# Interface variants of a minibinder against a Crp/Fnr family regulator

The target was a Crp/Fnr family transcriptional regulator from Bacteroidota.

Target sequence: MVSVLQQYFNAISLLNQDTWDTIFPLFKPTTLKAEEYFAEQNAIAKEIAFLESGCVRAFFTNAEGKEYNKQFFVGPSLIGAYTSLLQDTPNRIPQQALTDCKIWVVNYQALEQNYAKFHDLERLARKIAEYYFLEKERKELEMALQDATQRYFNFRQQFPTLEQLIPQYHIASYLGISATQLSRIRRKLTDEA

Starting binder sequence: LKEEVEEMIKWAAENLSPEEAETFKQGILQFAKKFEETGDLIYYESMQNFYQQFKRMLALIRR

Backbone model:
Amino acid sequence: MVSVLQQYFNAISLLNQDTWDTIFPLFKPTTLKAEEYFAEQNAIAKEIAFLESGCVRAFFTNAEGKEYNKQFFVGPSLIGAYTSLLQDTPNRIPQQALTDCKIWVVNYQALEQNYAKFHDLERLARKIAEYYFLEKERKELEMALQDATQRYFNFRQQFPTLEQLIPQYHIASYLGISATQLSRIRRKLTDEA
Amino acid sequence: LKEEVEEMIKWAAENLSPEEAETFKQGILQFAKKFEETGDLIYYESMQNFYQQFKRMLALIRR
């Protein structure tokens, strides 16, 4: 049986068997309990992970201590503090499990050392980076140009059942609105249905 | 659930190479099986996320 990790990678860009046999041992399976952190604030990140199952939030905290959810990751997905990894700088956007998670952790440098040897791996890494760049820009434009009702609709399309799995205040934070405003939007959409 | 899985598998057959479609199908079926066995919505969410993520990747990268 092929792992979910291998299925995820191969569905994006096929890796030949030699490449897969080289990199798979670098990934170590583990669990992350709800509320635990994969990437902590101010740590210099060394690892990325494949999130096989569960939900992780990426968030930042303002000077007053208020948290703002930037992104949700639901498995299958890649997670990691990529800016911190690439720049060797302290992480400013911690990543925290909102549910129990199964993850596969890899040291980024150990993985990256194989890019020169395996063109297919480097192609996979490029396609993944391009995808997340485009998704990030899409989200930035949604926040800048769309009202809260449209952003909530987009959230439900992207995450059909996540509302049932995590607290409402995390969703409200992700949408850039209060929990009260989210409740009003939900009621309005239910009444119009 | 059965109809949604069939639609996802049909999409893969129409849009991916045979090898890629088989890999995708096996991922979808694993999540669907986990959902049926446990009733845990995280596996249904994972199935949907895998499908939607791939549709977006194909639309954005493989044009």

Every structure here was computed, and every binding outcome was inferred from those predictions without being measured.

1. E45W, made in the starting design as the first template, came out far behind in the prediction. The glutamate, on binder helix 3, had rested against target V74, F159, T161 and L162, hydrogen bonding to the T161 side chain and the backbone of T161 and L162. With tryptophan, the binder could not be placed reliably. A bulky ring probably could not replace a carboxylate that accepted hydrogen bonds from this loop. The swap was dropped.

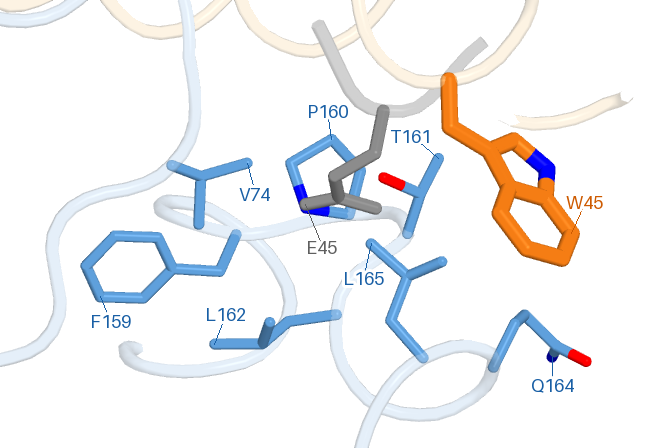
E45W beside target V74, F159, T161 and L162, with the old side chain in gray, the new one in orange and target residues in blue. Dashes in these pictures mark polar contacts in a single prediction; only those that persist from model to model count as bonds in the text.

2. L41N made the design less likely to bind, by the model, and was not kept. Leucine on helix 3 had lain against target Q164 and L165, whereas asparagine only grazed them and T161. Binder K34 gained a salt bridge to target E52 amid other shifts, but this apparently did not repay the lost nonpolar packing.

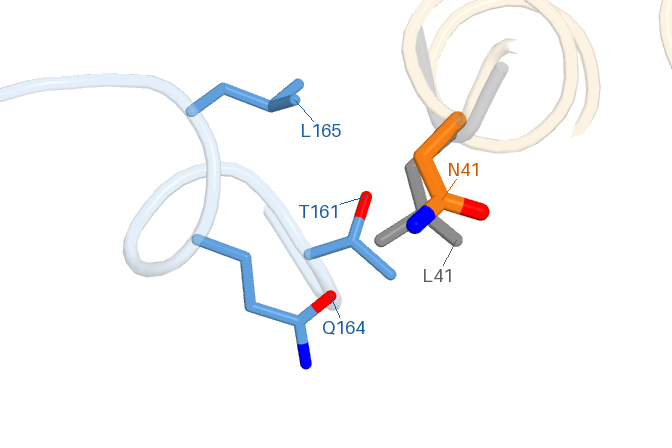
L41N with target T161, Q164 and L165.

3. M57E left the prediction about level. Methionine on helix 3 had touched target I12 and Y131. Glutamate kept only Y131, and binder I61 lost its own contact with that tyrosine. These contacts seemed to matter little, and the template stayed as it was.

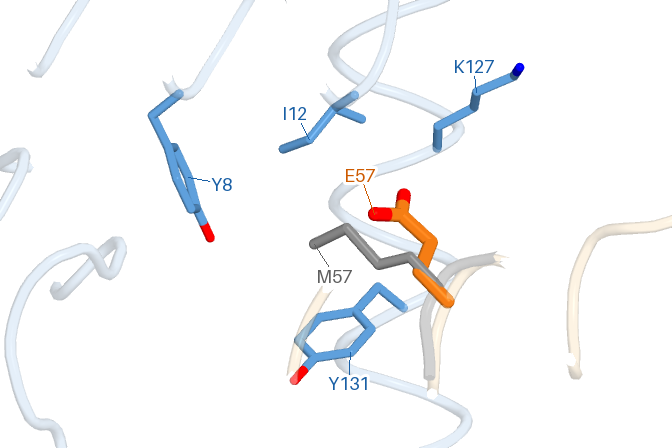
M57E near target I12, K127 and Y131.

4. S46D+R62E fell far behind the template in the prediction and was discarded. On helix 3, S46 had hydrogen bonded to the backbone of target G75, while R62 had sat near the like charge of target K127. No dependable binding arrangement emerged. A carboxylate pressed against the target backbone was a plausible cause, although neither swap was tried alone.

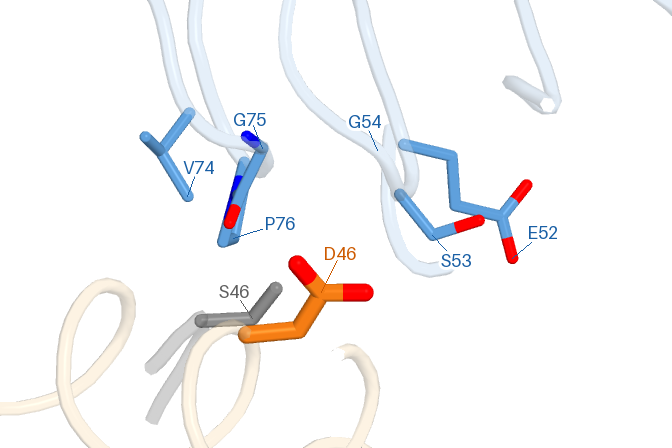
S46D with target E52, V74, G75 and P76.

5. Q30Y came out ahead in the prediction and entered the template. Glutamine on helix 2 had hydrogen bonded to the backbone of target V2. Tyrosine instead leaned on target V4 and hydrogen bonded to E52, suggesting that a ring tipped with a hydroxyl suited this partly nonpolar, partly acidic patch. Binder Q26 also gained contact with target Q7, and binder R56 a hydrogen bond to target Y131.

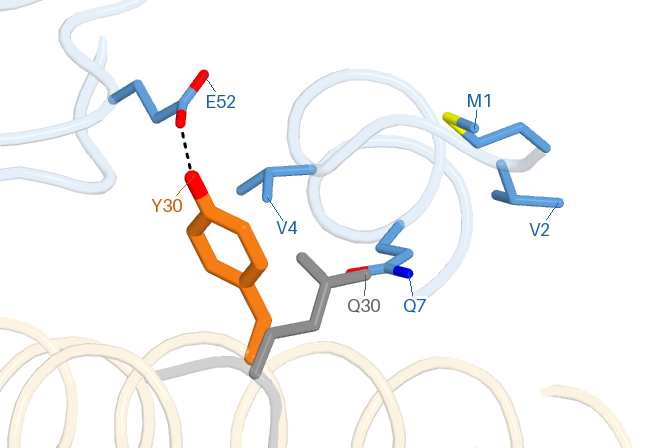
Q30Y among target V2, V4, Q7 and E52.

6. With E45Y+Q53I, the design was far less likely to bind, by the model, than the Y30 template. The pair removed both the glutamate that held the target's T161 loop and a helix 3 glutamine that hydrogen bonded to target Y8 and the P76 backbone. The binder's placement became uncertain, and neither swap was kept. The result echoed E45W, though Q53I may have contributed.

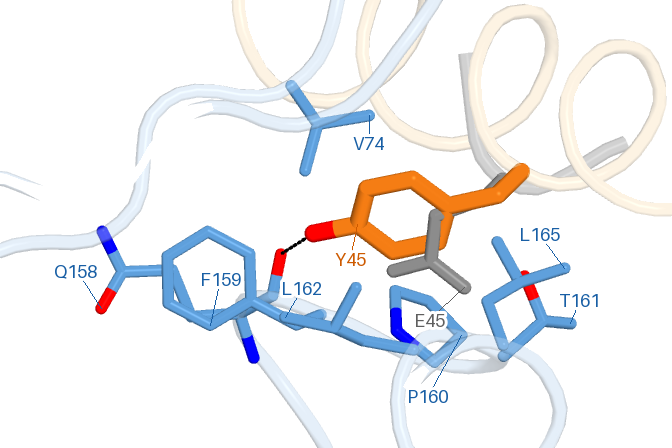
E45Y beside target V74, F159, T161 and L162.

7. L41K+R56A finished behind in the prediction and was set aside. Lysine hydrogen bonded to target Q164 and still touched L165, but lost the leucine's packing against T161 and Q164. Further along helix 3, alanine touched target Y131 but gave up the arginine's hydrogen bond to it and its salt bridge with E135. Binder G27 also lost its hydrogen bond to target Q7. Either swap could have been responsible.

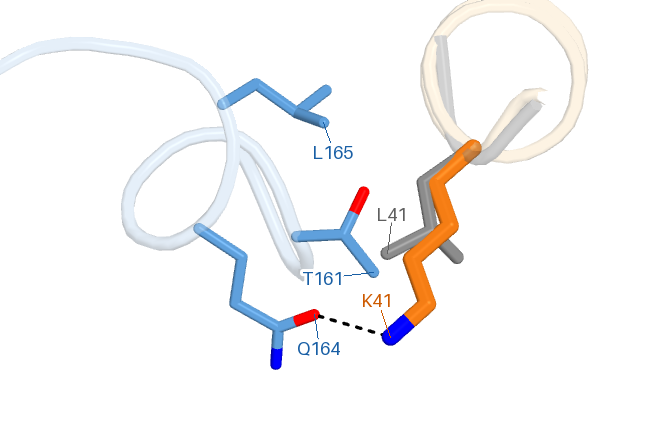
L41K with target T161, Q164 and L165.

8. Q53Y was about as likely to bind as the template, by the model. Tyrosine lost the glutamine's hydrogen bonds to the target Y8 side chain and P76 backbone, but bonded to the Y8 backbone and spread onto A11 and I12. The wider packing may have offset those losses and others nearby. The template retained Q53.

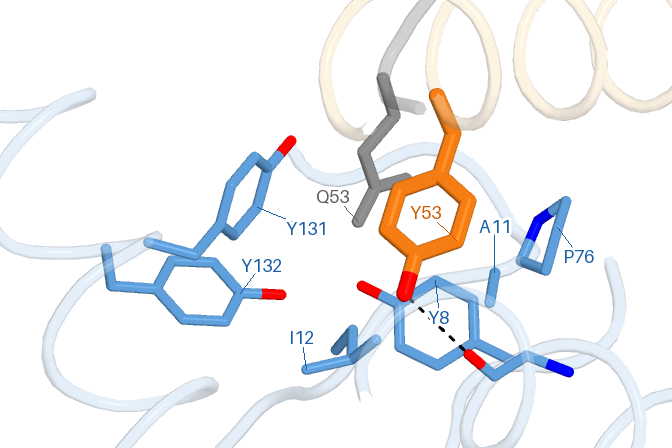
Q53Y among target Y8, A11, I12, P76 and Y131.

9. S46I+N49Q ended far behind in the prediction and was not carried forward. Both original helix 3 residues had hydrogen bonded to the target backbone, S46 at G75 and N49 at V74 and P76. The variant gave no trustworthy complex. Larger side chains may have crowded this close approach, but their separate effects were unresolved.

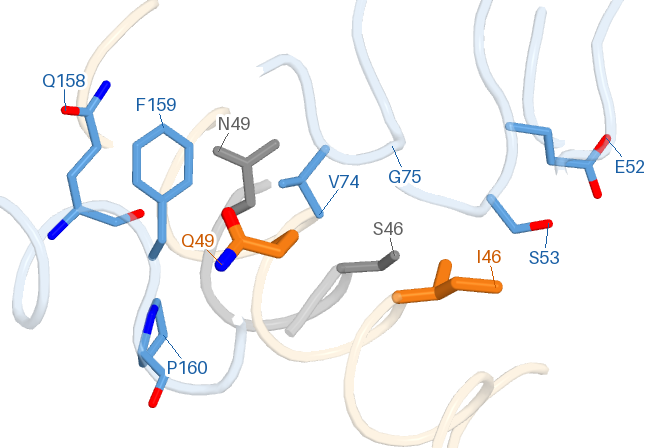
S46I+N49Q near target S53, V74, G75 and F159.

10. N49M left the binder less likely to bind, by the model, so N49 stayed. Methionine lay against target V74 and F159 but lacked the asparagine's hydrogen bonds to the V74 and P76 backbone. Binder R56 also lost its bond to target Y131. Nonpolar contact seemed a poor substitute for an amide paired with the loop backbone.

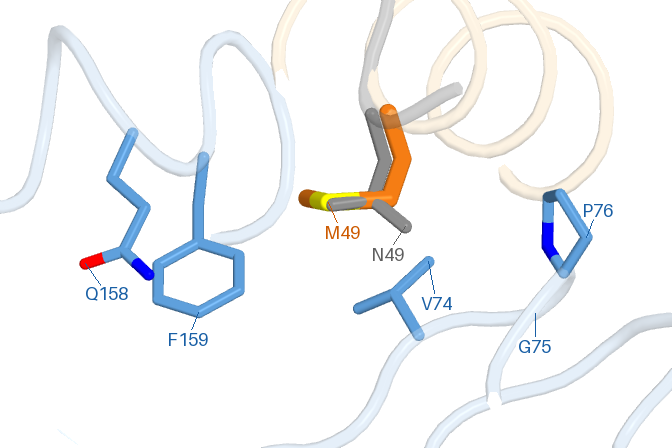
N49M with target V74, P76 and F159.

11. F50L+F54W made little difference to the prediction. On helix 3, leucine kept the contact with target P76 but lost Y8, while tryptophan kept target A11 but lost Y8 and I12. Binder Q53 also lost its hydrogen bond to target Y8. The thinner contacts did not explain the level result, and the template kept both phenylalanines.

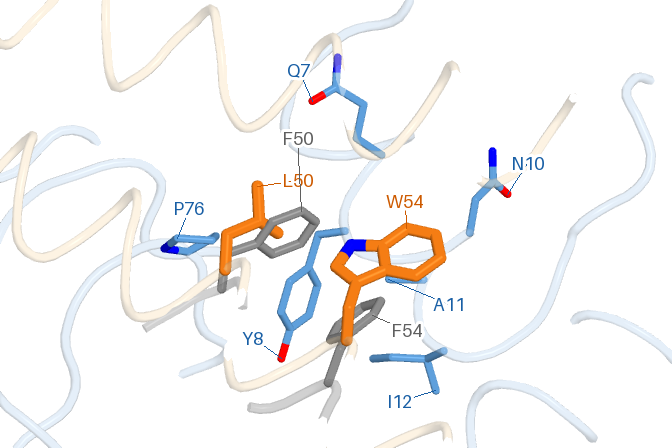
F50L+F54W beside target Y8, A11, I12 and P76.

12. T23F came out far ahead in the prediction and joined Y30 in the template. Threonine on helix 2 had touched target Q7, N10 and A11. Phenylalanine preserved those contacts and reached target L14, which binder E20 now met as well. The larger nonpolar side chain probably covered the A11 and L14 surface more fully.

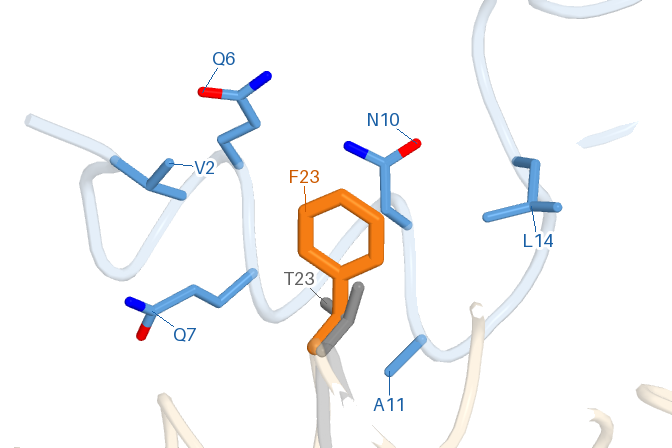
T23F with target Q7, N10, A11 and L14.

13. F50D was far less likely to bind than the new template, by the model, and was rejected. Phenylalanine had nestled against target Y8 and P76, and with aspartate the binder had no convincing position on the target. Since leucine had been tolerated here alongside F54W, burying a charge was a likelier cause than losing the ring.

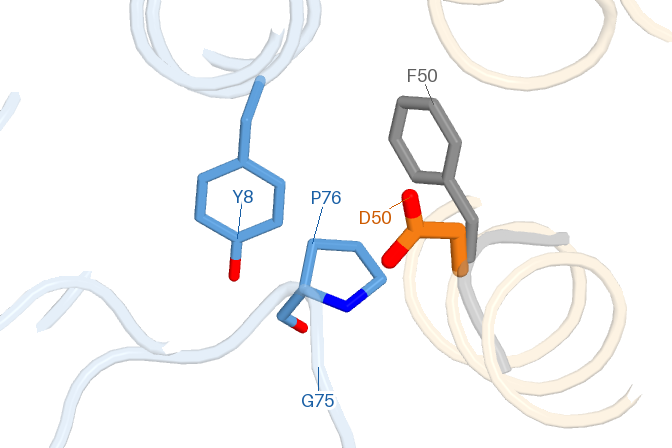
F50D laid onto the template's pose, near target Y8, G75 and P76.

14. E20Q+A59P moved ahead in the prediction, and both swaps passed into the template. Glutamate on helix 2 had touched only target L14. Glutamine added packing against A11 and hydrogen bonds to the backbone of A11 and I12, plausibly because an amide can donate where a carboxylate cannot. Binder position 59, on helix 3, had no lasting target contact before or after. The contacts pointed to E20Q, but proline can bend or end a helix, and neither swap was isolated.

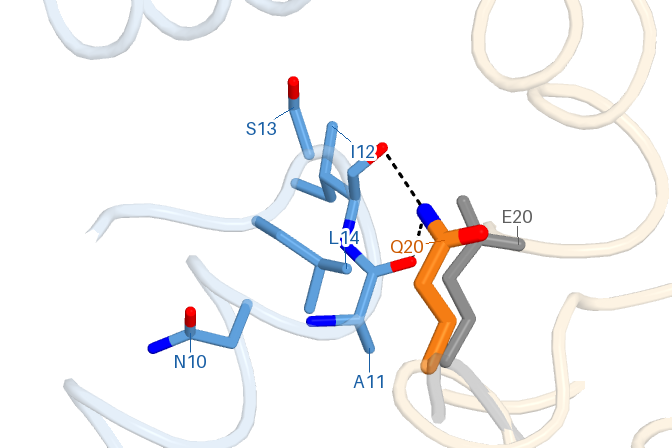
E20Q beside target A11, I12 and L14.

15. F24Y roughly tied with the template in the prediction and was not adopted. Either ring on helix 2 merely brushed target A11, so the added hydroxyl seemed to have nothing to engage.

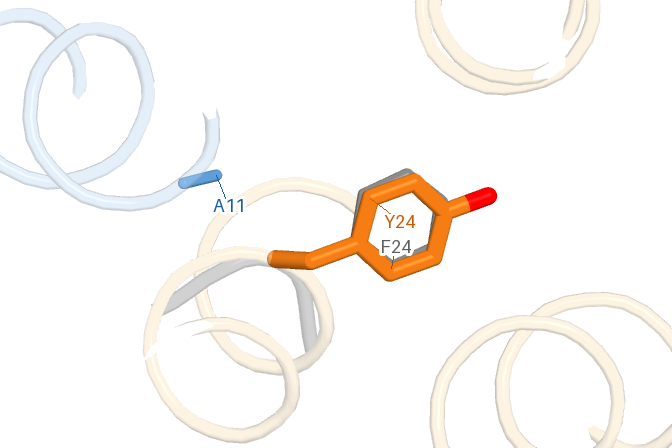
F24Y near target A11.

16. With S46A, the design was about equally likely to bind, by the model. Alanine lost the serine's hydrogen bond to the target G75 backbone and only skimmed E52, G75 and P76, while binder F31 gained contact with target E52. The bond therefore looked dispensable, and any harm from aspartate or isoleucine here more likely came from charge or bulk. The template kept S46.

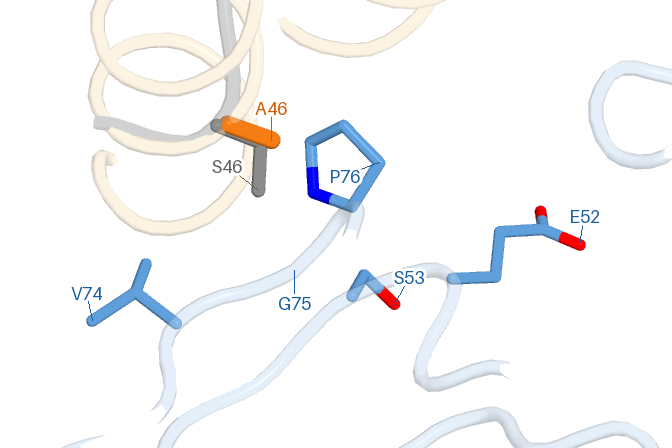
S46A with target E52, G75 and P76.

The best design was the template from trial 14, carrying E20Q+T23F+Q30Y+A59P. It came out far ahead of the start in the prediction, with a confidently modelled interface.

Final binder sequence: LKEEVEEMIKWAAENLSPEQAEFFKQGILYFAKKFEETGDLIYYESMQNFYQQFKRMLPLIRR

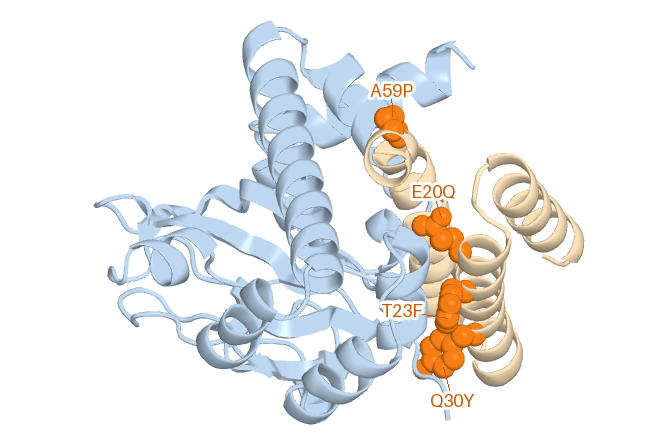
The whole final complex, with the target in pale blue, the binder in pale orange and side chains that differ from the start as orange spheres.

On binder helix 2, the predictions favored aromatic side chains facing the target's N-terminal region: above all phenylalanine at 23, covering target A11 and L14, and then tyrosine at 30, between target V4 and E52. Glutamine at binder position 20 reached the target backbone, though it was favored only in company with P59.

On helix 3, they favored keeping glutamate at 45 for the target's T161 loop, asparagine at 49 for the backbone of target V74 and P76, and leucine at 41 against target Q164 and L165. Position 46 appeared to need a small, neutral side chain and position 50 a hydrophobic one. Binder positions 24, 53, 54 and 57 tolerated some change without predicted gain. The predictions argued against aromatic rings at 45, aspartate at 50, methionine at 49 and polar residues at 41, and, on the evidence of paired swaps only, against bulk or charge at 46.